Target, a DUF4398 domain-containing protein from a Gemmatimonadaceae bacterium: MPIPGLPEPSIRLALLALAAGLAACAGGNDPQKQLKTLQSWQASVSLTTDAVHRGWAPRRYGAQLRDRASAALNESRKAPPKAASPSALDELRRAERELAERIDTLGRAVAP

Starting nanobody binder, numbered sequentially along the chain: EVQLVESGGGLVQAGGSLRLSCVASGITIRNRALAWYRQPPGNERDWVATIKGAILLYADSVKGRFTVSRDNAKNTLYLQMNSLEPEDTATYYCWDKEYDIWGQGTLVTVSS

A model of the two together, with the target as the first chain:
């Protein structure tokens, strides 16, 4: 019977979008785009942590994802959005803190 | 009495495509965590892809070229391999996470 339609590609699409989002973060400072990039990383890191805990993916895959998420977080922190409102900046910093926490959790899941 | 039997391997030119099948018996593959691994000649077995429900996970080396899927009615796991490269030459195995059971493998040779 039919596979689940488009929902099953969400992990693959999220990972590909994160690669594109990483490049976008390096290039420009639209606060909404930067926030969406961080939120996509938050979701990917949490899913990867769960996959490693359940044994669905090897710890090496999780470690590679952690490293890429860390790089994306660092790029976001180095390039704050130009002309963002105070509330947009606060939302962005909160998303960065949340991503950092999730990266740390993934780091513990992939540790030997 | 759980068995996984791979088929569909063979010799293919670089840039070509193959679809591998893994027929399961003794288990129903619906909602199980199933994976493809490969062992290049003279190397260790390496993770390729995992399917669990709607979740699809891929090694970086095969993203965008390989697609894992299943047909619950046929109790069969598939690996569609496109844009094959000589580095994809390996024996391909399917694996059931819950029982830690491997198939016998099917050889894929990609020639330049």
């Amino acid at each position: 019977m039919p596979i689940p339609g488009l929902p099953e590609p969400s992990i693959r699409l999220a990972l590909l979008a994160l690669a594109a989002g990483l490049a976008a973060c390096a290039g420009g400072n639209d606060p909404q785009k930067q926030l969406k990039t961080l939120q996509s990383w938050q979701a990917s890191v949490s899913l990867t942590t769960d996959a490693v805990h359940r044994g669905w993916a090897p710890r090496r895959y999780g470690a590679q994802l952690r490293d890429r998420a860390s790089a994306a977080l660092n790029e976001s922190r180095k390039a704050p959005p130009k002309a963002a409102s105070p509330s947009a900046l606060d939302e962005l910093r909160r998303a960065e803190r949340e991503l950092a926490e999730r990266i740390d959790t993934l780091g513990r899941a992939v540790a030997p | 009495e759980v068995q996984l039997v791979e088929s569909g391997g063979g010799l293919v030119q670089a840039g070509g495509s193959l679809r591998l099948s893994c027929v399961a018996s003794g288990i129903t593959i619906r909602n199980r965590a199933l994976a493809w691994y490969r062992q290049p000649p003279g190397n260790e077995r390496d993770w390729v892809a995992t399917i669990k429900g709607a979740i699809l996970l891929y090694a970086d080396s095969v993203k965008g070229r390989f697609t894992v899927s299943r047909d619950n009615a046929k109790n069969t796991l598939y690996l569609q391999m496109n844009s094959l490269e000589p580095e994809d030459t390996a024996t391909y195995y399917c694996w059931d996470k819950e029982y830690d059971i491997w198939g016998q493998g099917t050889l894929v040779t990609v020639s330049s």

All structures and outcomes here are computational predictions, and none comes from an experiment.

## Candidate 1

Problem: In the binder's CDR2 loop, Ile55 and Leu57 rest against target Trp56, while Leu56 meets target Glu8. Is the p.Ile55Val + p.Leu56Phe + p.Leu57Met variant predicted to be a poorer binder than its parent sequence, the starting design?

Solution: Yes, a far poorer one. It has no reliably modelled position on the target, so contacts cannot explain the loss.

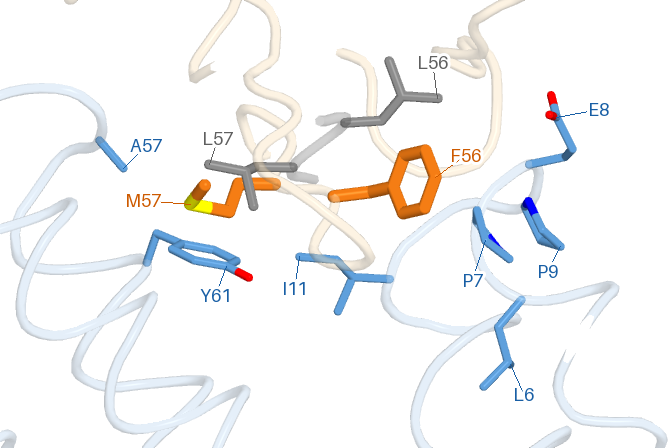
Substitutions p.Leu56Phe + p.Leu57Met, with old side chains gray, new ones orange, and target residues including Glu8 and Tyr61 blue. Each close-up shows one of several predicted models, with close polar atoms joined by dashes; some don't hold up in repeat predictions, and the text doesn't count them.

## Candidate 2

Problem: Binder Thr50, in CDR2, lies against target Trp56 and hydrogen-bonds to its backbone; binder Leu56 contacts target Glu8. Is p.Thr50Met + p.Leu56Ile a predicted upgrade for binding?

Solution: No, it is a large predicted downgrade, with an uncertain binding arrangement. Methionine lacks threonine's hydroxyl, so a lost hydrogen bond may contribute.

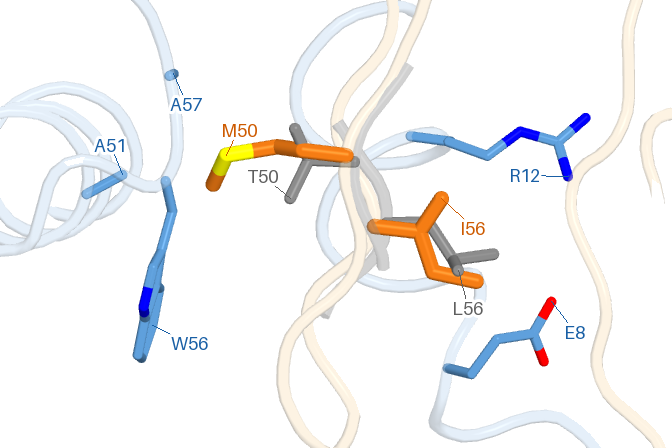
Substitutions p.Thr50Met + p.Leu56Ile, overlaid on the parent pose, with target Glu8 and Trp56.

## Candidate 3

Problem: Binder Leu56 leans on target Glu8, and binder Tyr58, also in CDR2, grazes target Tyr61. Will p.Leu56Phe + p.Tyr58Asn let the modelled binder engage the target more strongly?

Solution: No, it is predicted to engage less strongly. The complex is too uncertain to show which substitution is responsible.

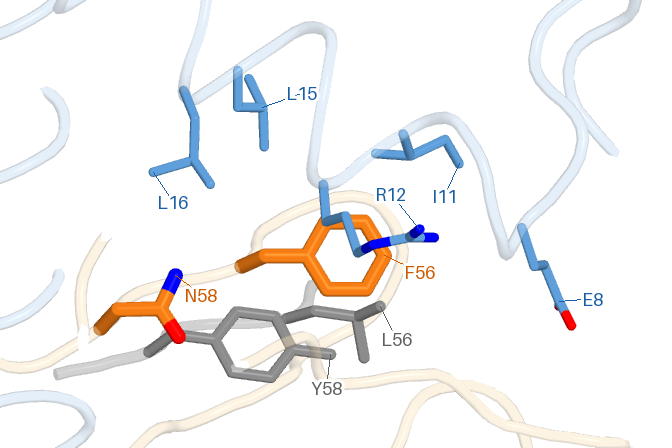
Substitutions p.Leu56Phe + p.Tyr58Asn with target Glu8, Ile11 and Arg12.

## Candidate 4

Problem: Binder Leu56, Leu57 and the CDR3 residue Lys97 touch target Glu8, Trp56 and Gly55, respectively. Is the p.Leu56Tyr + p.Leu57Glu + p.Lys97Asp variant expected to be a poorer binder than the parent sequence?

Solution: Yes, much poorer, and no dependable pose emerges. Placing acidic groups near target Trp56 may cost them their surrounding water without supplying a charged partner.

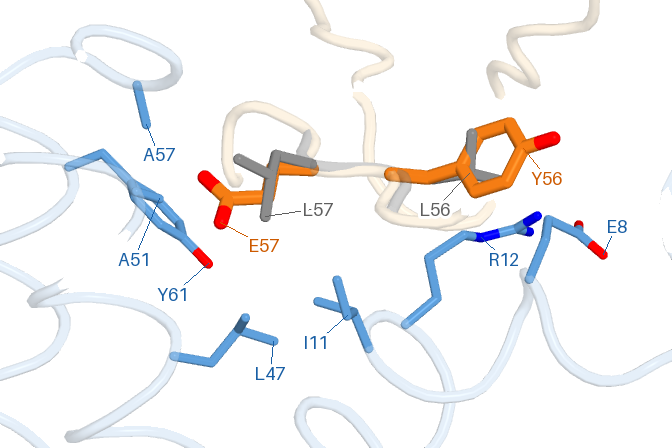
Substitutions p.Leu56Tyr + p.Leu57Glu, overlaid on the parent pose, with target Glu8 and Tyr61.

## Candidate 5

Problem: Binder Thr50 hydrogen-bonds to target Trp56, which binder Leu57 also touches; binder Tyr58 brushes target Tyr61. Is p.Thr50Val + p.Leu57Lys + p.Tyr58Ala an upgrade for computed binding?

Solution: No, it is a steep downgrade, with the placement unresolved. Losing the hydroxyl at binder position 50 and putting a charge into the nonpolar contact at 57 are both plausible causes.

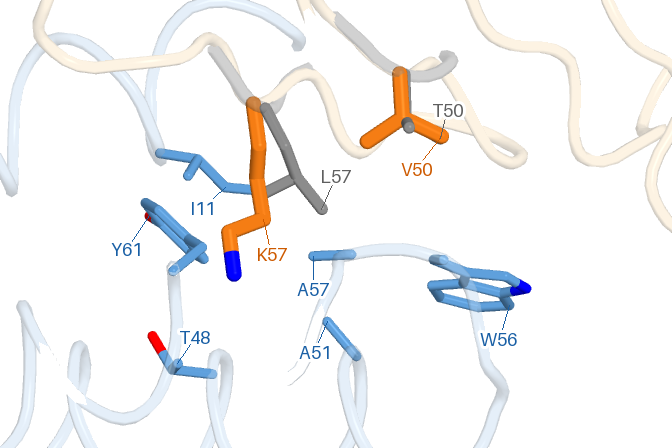
Substitutions p.Thr50Val + p.Leu57Lys, overlaid on the parent pose, with target Trp56 and Tyr61.

## Candidate 6

Problem: In CDR2, binder Lys52 lies against target Trp56, and binder Leu56 against target Glu8. Will p.Lys52Arg + p.Leu56Thr let the modelled binder engage more strongly?

Solution: No, it is predicted to engage far less strongly, without a trustworthy pose. Arginine keeps the charge, but its broader tip may fit less well beside the tryptophan.

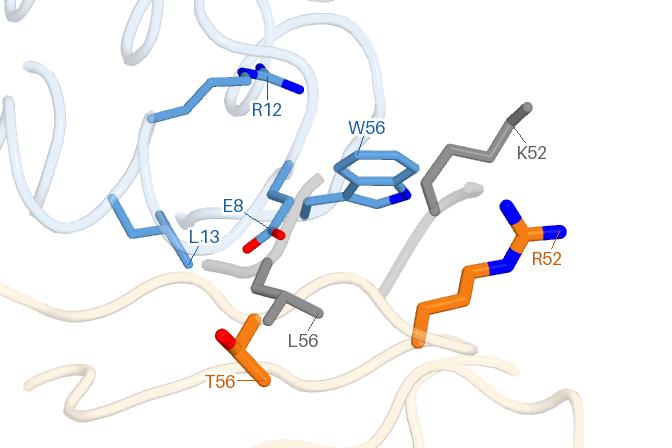
Substitutions p.Lys52Arg + p.Leu56Thr with target Glu8, Arg12 and Trp56.

## Candidate 7

Problem: Binder Ile55 and Leu56 contact target Trp56 and Glu8, respectively, while binder Tyr58 skims target Tyr61. Is the p.Ile55Met + p.Leu56Phe + p.Tyr58Ile variant predicted to be a poorer binder?

Solution: Yes, a poorer binder, so the starting design remains the parent sequence. The variant's docking is uncertain, leaving the cause open.

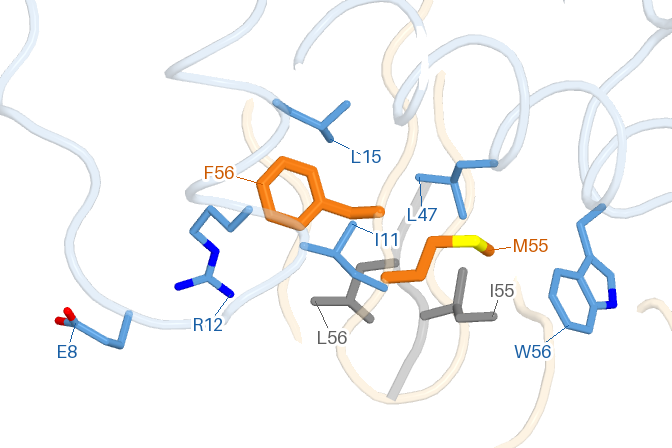
Substitutions p.Ile55Met + p.Leu56Phe with target Glu8, Leu47 and Trp56.

## Candidate 8

Problem: Binder Ile55 and Leu57 both meet target Trp56, and binder Leu56 meets target Glu8. Is p.Ile55Val + p.Leu56Thr + p.Leu57Trp a predicted binding upgrade over the parent sequence?

Solution: Yes, it is a predicted upgrade, and all three substitutions carry forward. The binder shifts, with Val55 against target Leu47 and Thr56 just reaching target Arg12. Binder Trp57 nestles among target Leu47, Ala51, Trp56 and Tyr61. Its broad indole ring probably covers this nonpolar patch more fully than leucine, although the three substitutions are not separated here.

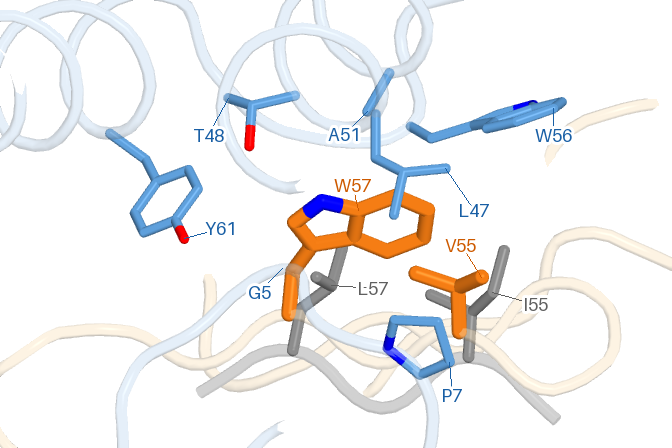
Substitutions p.Ile55Val + p.Leu57Trp with target Leu47, Ala51, Trp56 and Tyr61.

## Candidate 9

Problem: Binder Ala54, in CDR2, grazes target Glu8, and binder Trp57 covers the nonpolar patch. Will p.Ala54Ser + p.Trp57Ile let the modelled binder engage more strongly than the new parent sequence?

Solution: No, it is expected to engage far less strongly, and its position becomes unclear. Isoleucine is probably too small to span the surface that tryptophan covers.

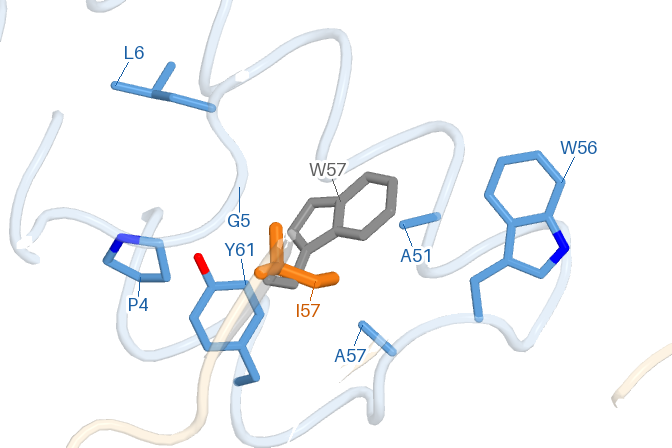
Substitution p.Trp57Ile, overlaid on the parent pose, with target Ala51, Trp56 and Tyr61.

## Candidate 10

Problem: Binder Val55 touches target Leu47, binder Thr56 brushes target Arg12, and binder Lys97 rests on target Gly55 and Trp56. Is the p.Val55Thr + p.Thr56Ile + p.Lys97Arg variant predicted to be a poorer binder?

Solution: Yes, far poorer, with no convincing pose. A hydroxyl facing target Leu47 or a bulkier group beside target Gly55 could be unfavorable.

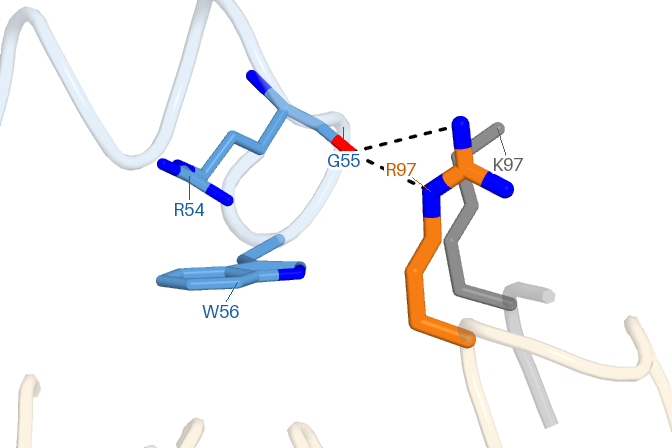
Substitution p.Lys97Arg with target Arg54, Gly55 and Trp56.

## Candidate 11

Problem: Binder Thr50, Lys52 and Lys97 all contact target Trp56, with Thr50 hydrogen-bonding to its backbone. Is p.Thr50Ser + p.Lys52Leu + p.Lys97Thr an upgrade for predicted binding?

Solution: No, it is a large downgrade, and the complex cannot be modelled reliably. Serine keeps a hydroxyl, but the three smaller side chains may enclose the target's tryptophan less well.

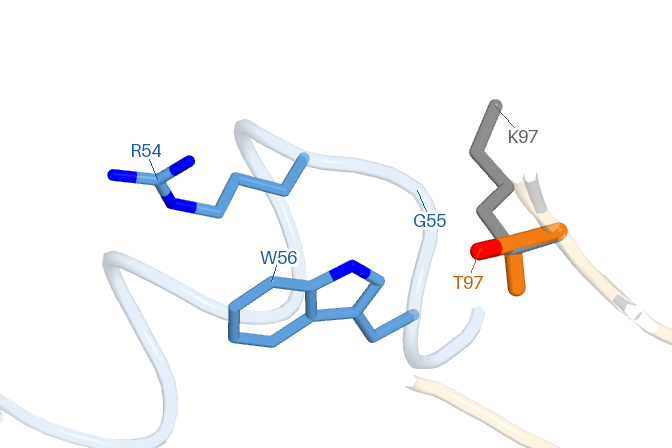
Substitution p.Lys97Thr, overlaid on the parent pose, with target Gly55 and Trp56.

## Candidate 12

Problem: Binder Val55 meets target Leu47, binder Trp57 spans the nonpolar patch, and binder Tyr58 skims target Tyr61. Will p.Val55Ile + p.Trp57Leu + p.Tyr58Arg let the modelled binder engage more strongly?

Solution: No, it is predicted to engage much less strongly, with no settled placement. Two substitutions restore starting residues, and giving up the indole is a likely cost.

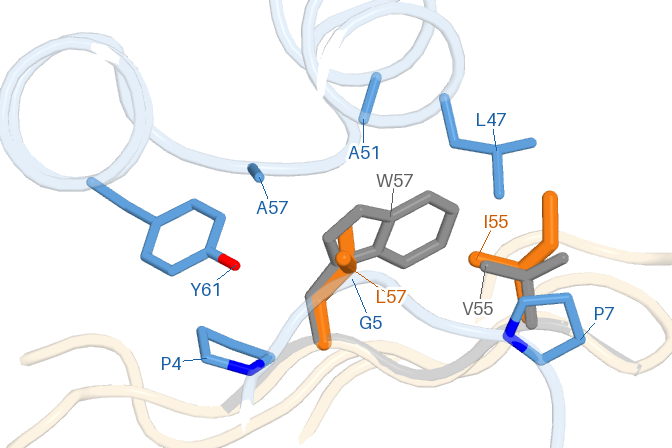
Substitutions p.Val55Ile + p.Trp57Leu, overlaid on the parent pose, with target Leu47 and Tyr61.

## Candidate 13

Problem: Binder Lys52 leans on target Trp56, while binder Thr56 and Tyr58 lightly touch target Arg12 and Tyr61, respectively. Is the p.Lys52Val + p.Thr56Asn + p.Tyr58Arg variant expected to be a poorer binder?

Solution: Yes, a much poorer one, whose contacts are uncertain. Valine may lack the reach that lets lysine's long chain lie against the tryptophan.

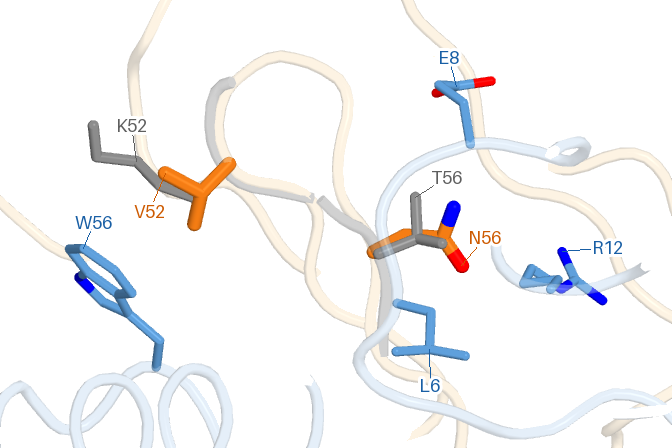
Substitutions p.Lys52Val + p.Thr56Asn, overlaid on the parent pose, with target Arg12 and Trp56.

## Candidate 14

Problem: Binder Ala54 and Tyr58 graze target Glu8 and Tyr61, respectively, and binder Trp57 occupies the nonpolar patch. Is p.Ala54Asp + p.Trp57Leu + p.Tyr58Met an upgrade for computed binding?

Solution: No, it is a severe downgrade without a credible pose. Losing the indole again looks costly, and aspartate might also repel target Glu8.

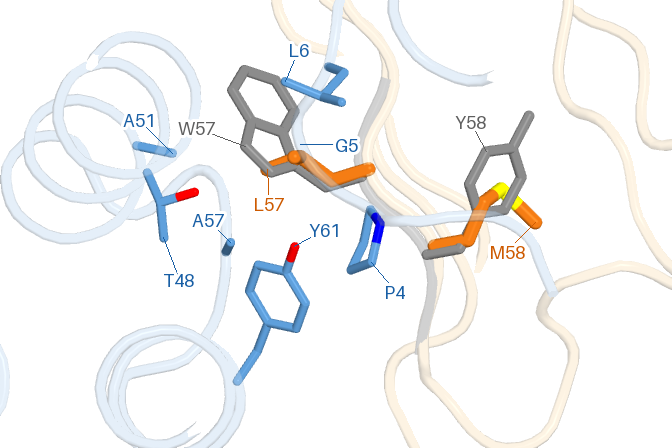
Substitutions p.Trp57Leu + p.Tyr58Met, overlaid on the parent pose, with target Ala51 and Tyr61.

## Candidate 15

Problem: In the binder's CDR3, Trp95 only brushes target Gly55, and Tyr99 makes no lasting target contact. Will p.Trp95Gln + p.Tyr99Ser let the modelled binder engage more strongly?

Solution: Yes, it is predicted to engage more strongly, and both substitutions join the parent sequence. Neither new residue consistently touches the target, but the pose shifts and binder Lys97 trades its packing against target Gly55 for a hydrogen bond to that residue's backbone. Removing the bulky rings may therefore help indirectly, by letting CDR3 settle differently.

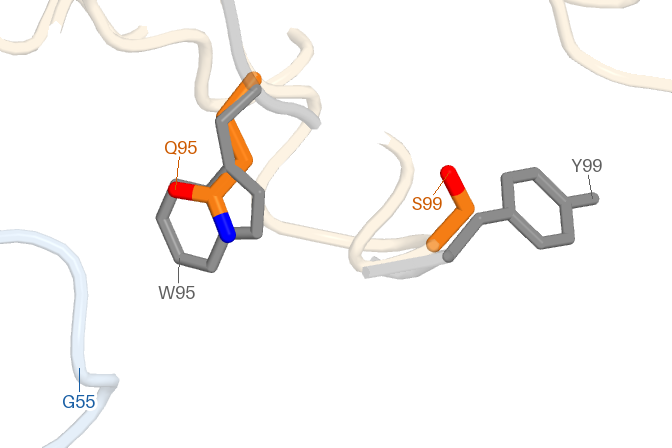
Substitutions p.Trp95Gln + p.Tyr99Ser with target Gly55.

## Candidate 16

Problem: Binder Val55 contacts target Leu47, binder Trp57 covers the nonpolar patch, and binder Tyr58 just reaches target Tyr61. Is the p.Val55Leu + p.Trp57Ile + p.Tyr58Phe variant predicted to be a poorer binder than the updated parent sequence?

Solution: Yes, far poorer, with no reliable docking. All three replacements are hydrophobic, suggesting that size and shape matter here too.

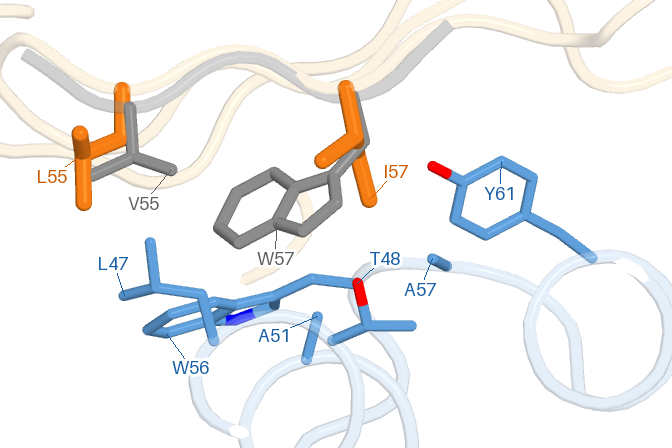
Substitutions p.Val55Leu + p.Trp57Ile, overlaid on the parent pose, with target Leu47, Trp56 and Tyr61.

## Candidate 17

Problem: Binder Thr50 hydrogen-bonds to target Trp56, which binder Lys52 also touches; binder Tyr58 skims target Tyr61. Is p.Thr50Asn + p.Lys52Tyr + p.Tyr58Gly a predicted upgrade for binding?

Solution: No, it is a large predicted downgrade, with an ill-defined pose. The larger side chains may crowd target Trp56, while glycine could loosen the binder's backbone.

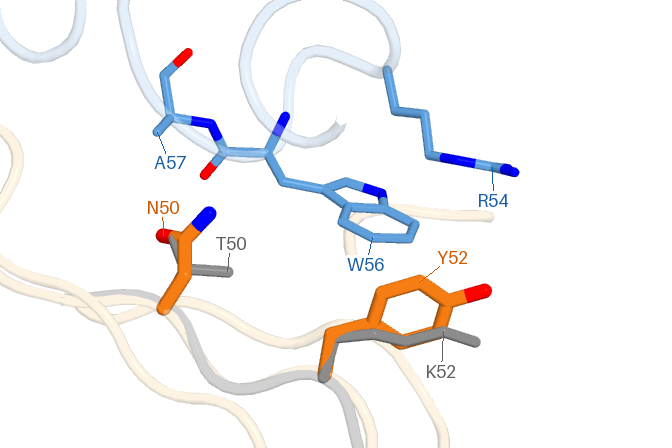
Substitutions p.Thr50Asn + p.Lys52Tyr, overlaid on the parent pose, with target Arg54 and Trp56.

## Candidate 18

Problem: Binder Arg32, in CDR1, and Ala54 have no persistent target contact in the current parent sequence, and binder Tyr58 grazes target Tyr61. Will p.Arg32His + p.Ala54Ser + p.Tyr58Val let the modelled binder engage more strongly?

Solution: Yes, it is expected to engage more strongly, and it becomes the parent sequence. In a shifted pose, binder Ser54 forms a backbone hydrogen bond with target Ser10. Binder His32 makes no steady contact, and binder Val58 only brushes target Tyr61. The new bond may help, but no substitution earns sole credit. The p.Ala54Ser substitution also appears in candidate 9, where losing binder Trp57 may outweigh any benefit.

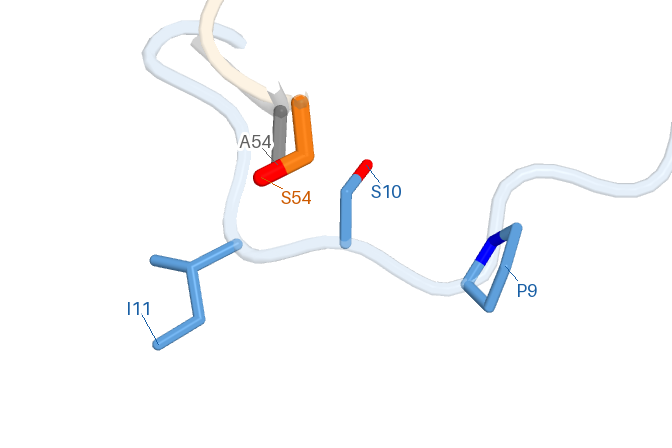
Substitution p.Ala54Ser, with the old binder overlaid on the new pose, beside target Pro9, Ser10 and Ile11.

## Candidate 19

Problem: Binder Thr56 lightly touches target Arg12. Binder Trp57 now contacts target Leu47, Ala51, Trp56, Ala57 and Tyr61, and hydrogen-bonds to target Thr48. Is the p.Thr56Leu + p.Trp57Leu variant predicted to be a poorer binder?

Solution: Yes, far poorer, so the parent sequence stands. The binder moves, its Leu56 finds no lasting contact, and its Leu57 retains only target Tyr61. Leucine has neither the indole's breadth nor its hydrogen-bonding NH, which probably explains much of the loss.

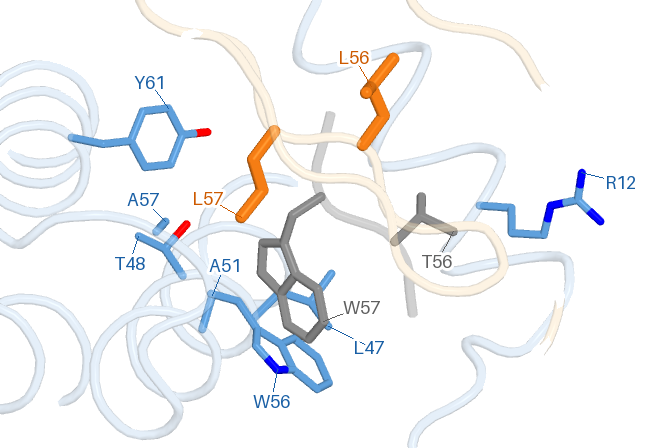
Substitutions p.Thr56Leu + p.Trp57Leu with target Arg12, Leu47, Thr48 and Tyr61.

## What the predictions favor

The best design overall is candidate 18, predicted to bind far better than the start and with a confidently modelled interface: EVQLVESGGGLVQAGGSLRLSCVASGITIRNHALAWYRQPPGNERDWVATIKGSVTWVADSVKGRFTVSRDNAKNTLYLQMNSLEPEDTATYYCQDKESDIWGQGTLVTVSS

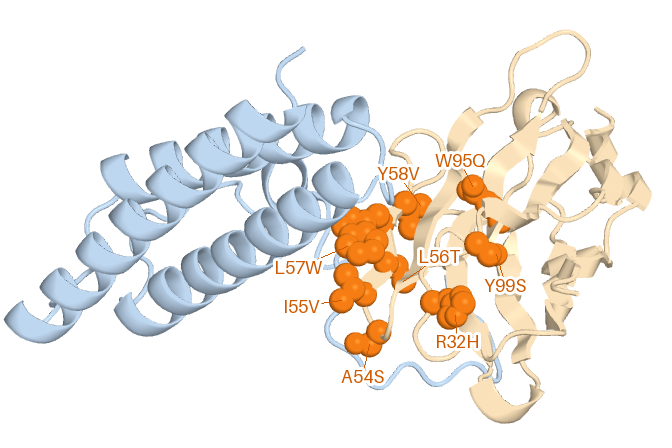
The final complex, with the target pale blue, the binder pale orange, and side chains that differ from the start as orange spheres.

The predictions favor a binder that surrounds target Trp56 and covers the neighboring helical surface. At binder position 57 they favor tryptophan, a broad aromatic that spans target Leu47, Ala51 and Tyr61 and hydrogen-bonds to target Thr48. A compact nonpolar Val55 on the binder adds contact with target Leu47.

Around target Trp56, they favor small binder residues at Ala33 and Thr50 and long chains at Lys52 and Lys97. Binder Thr50 and Lys97 also hydrogen-bond to the target's backbone, and binder Ser54 makes a backbone hydrogen bond with target Ser10. In the binder's framework, Trp47 lies against target Ala57, Pro58 and Tyr61, while binder Asp46 and Asp60 form salt bridges with target Arg60 and Arg68, respectively; no candidate tests these positions.

The predictions argue against swapping binder Trp57 for leucine or isoleucine, and against disturbing binder Thr50, Lys52 or Lys97, even conservatively. Every candidate that does so fares far worse, though always with other substitutions alongside. Peripheral binder positions such as 32, 58, 95 and 99 appear to leave more room for change.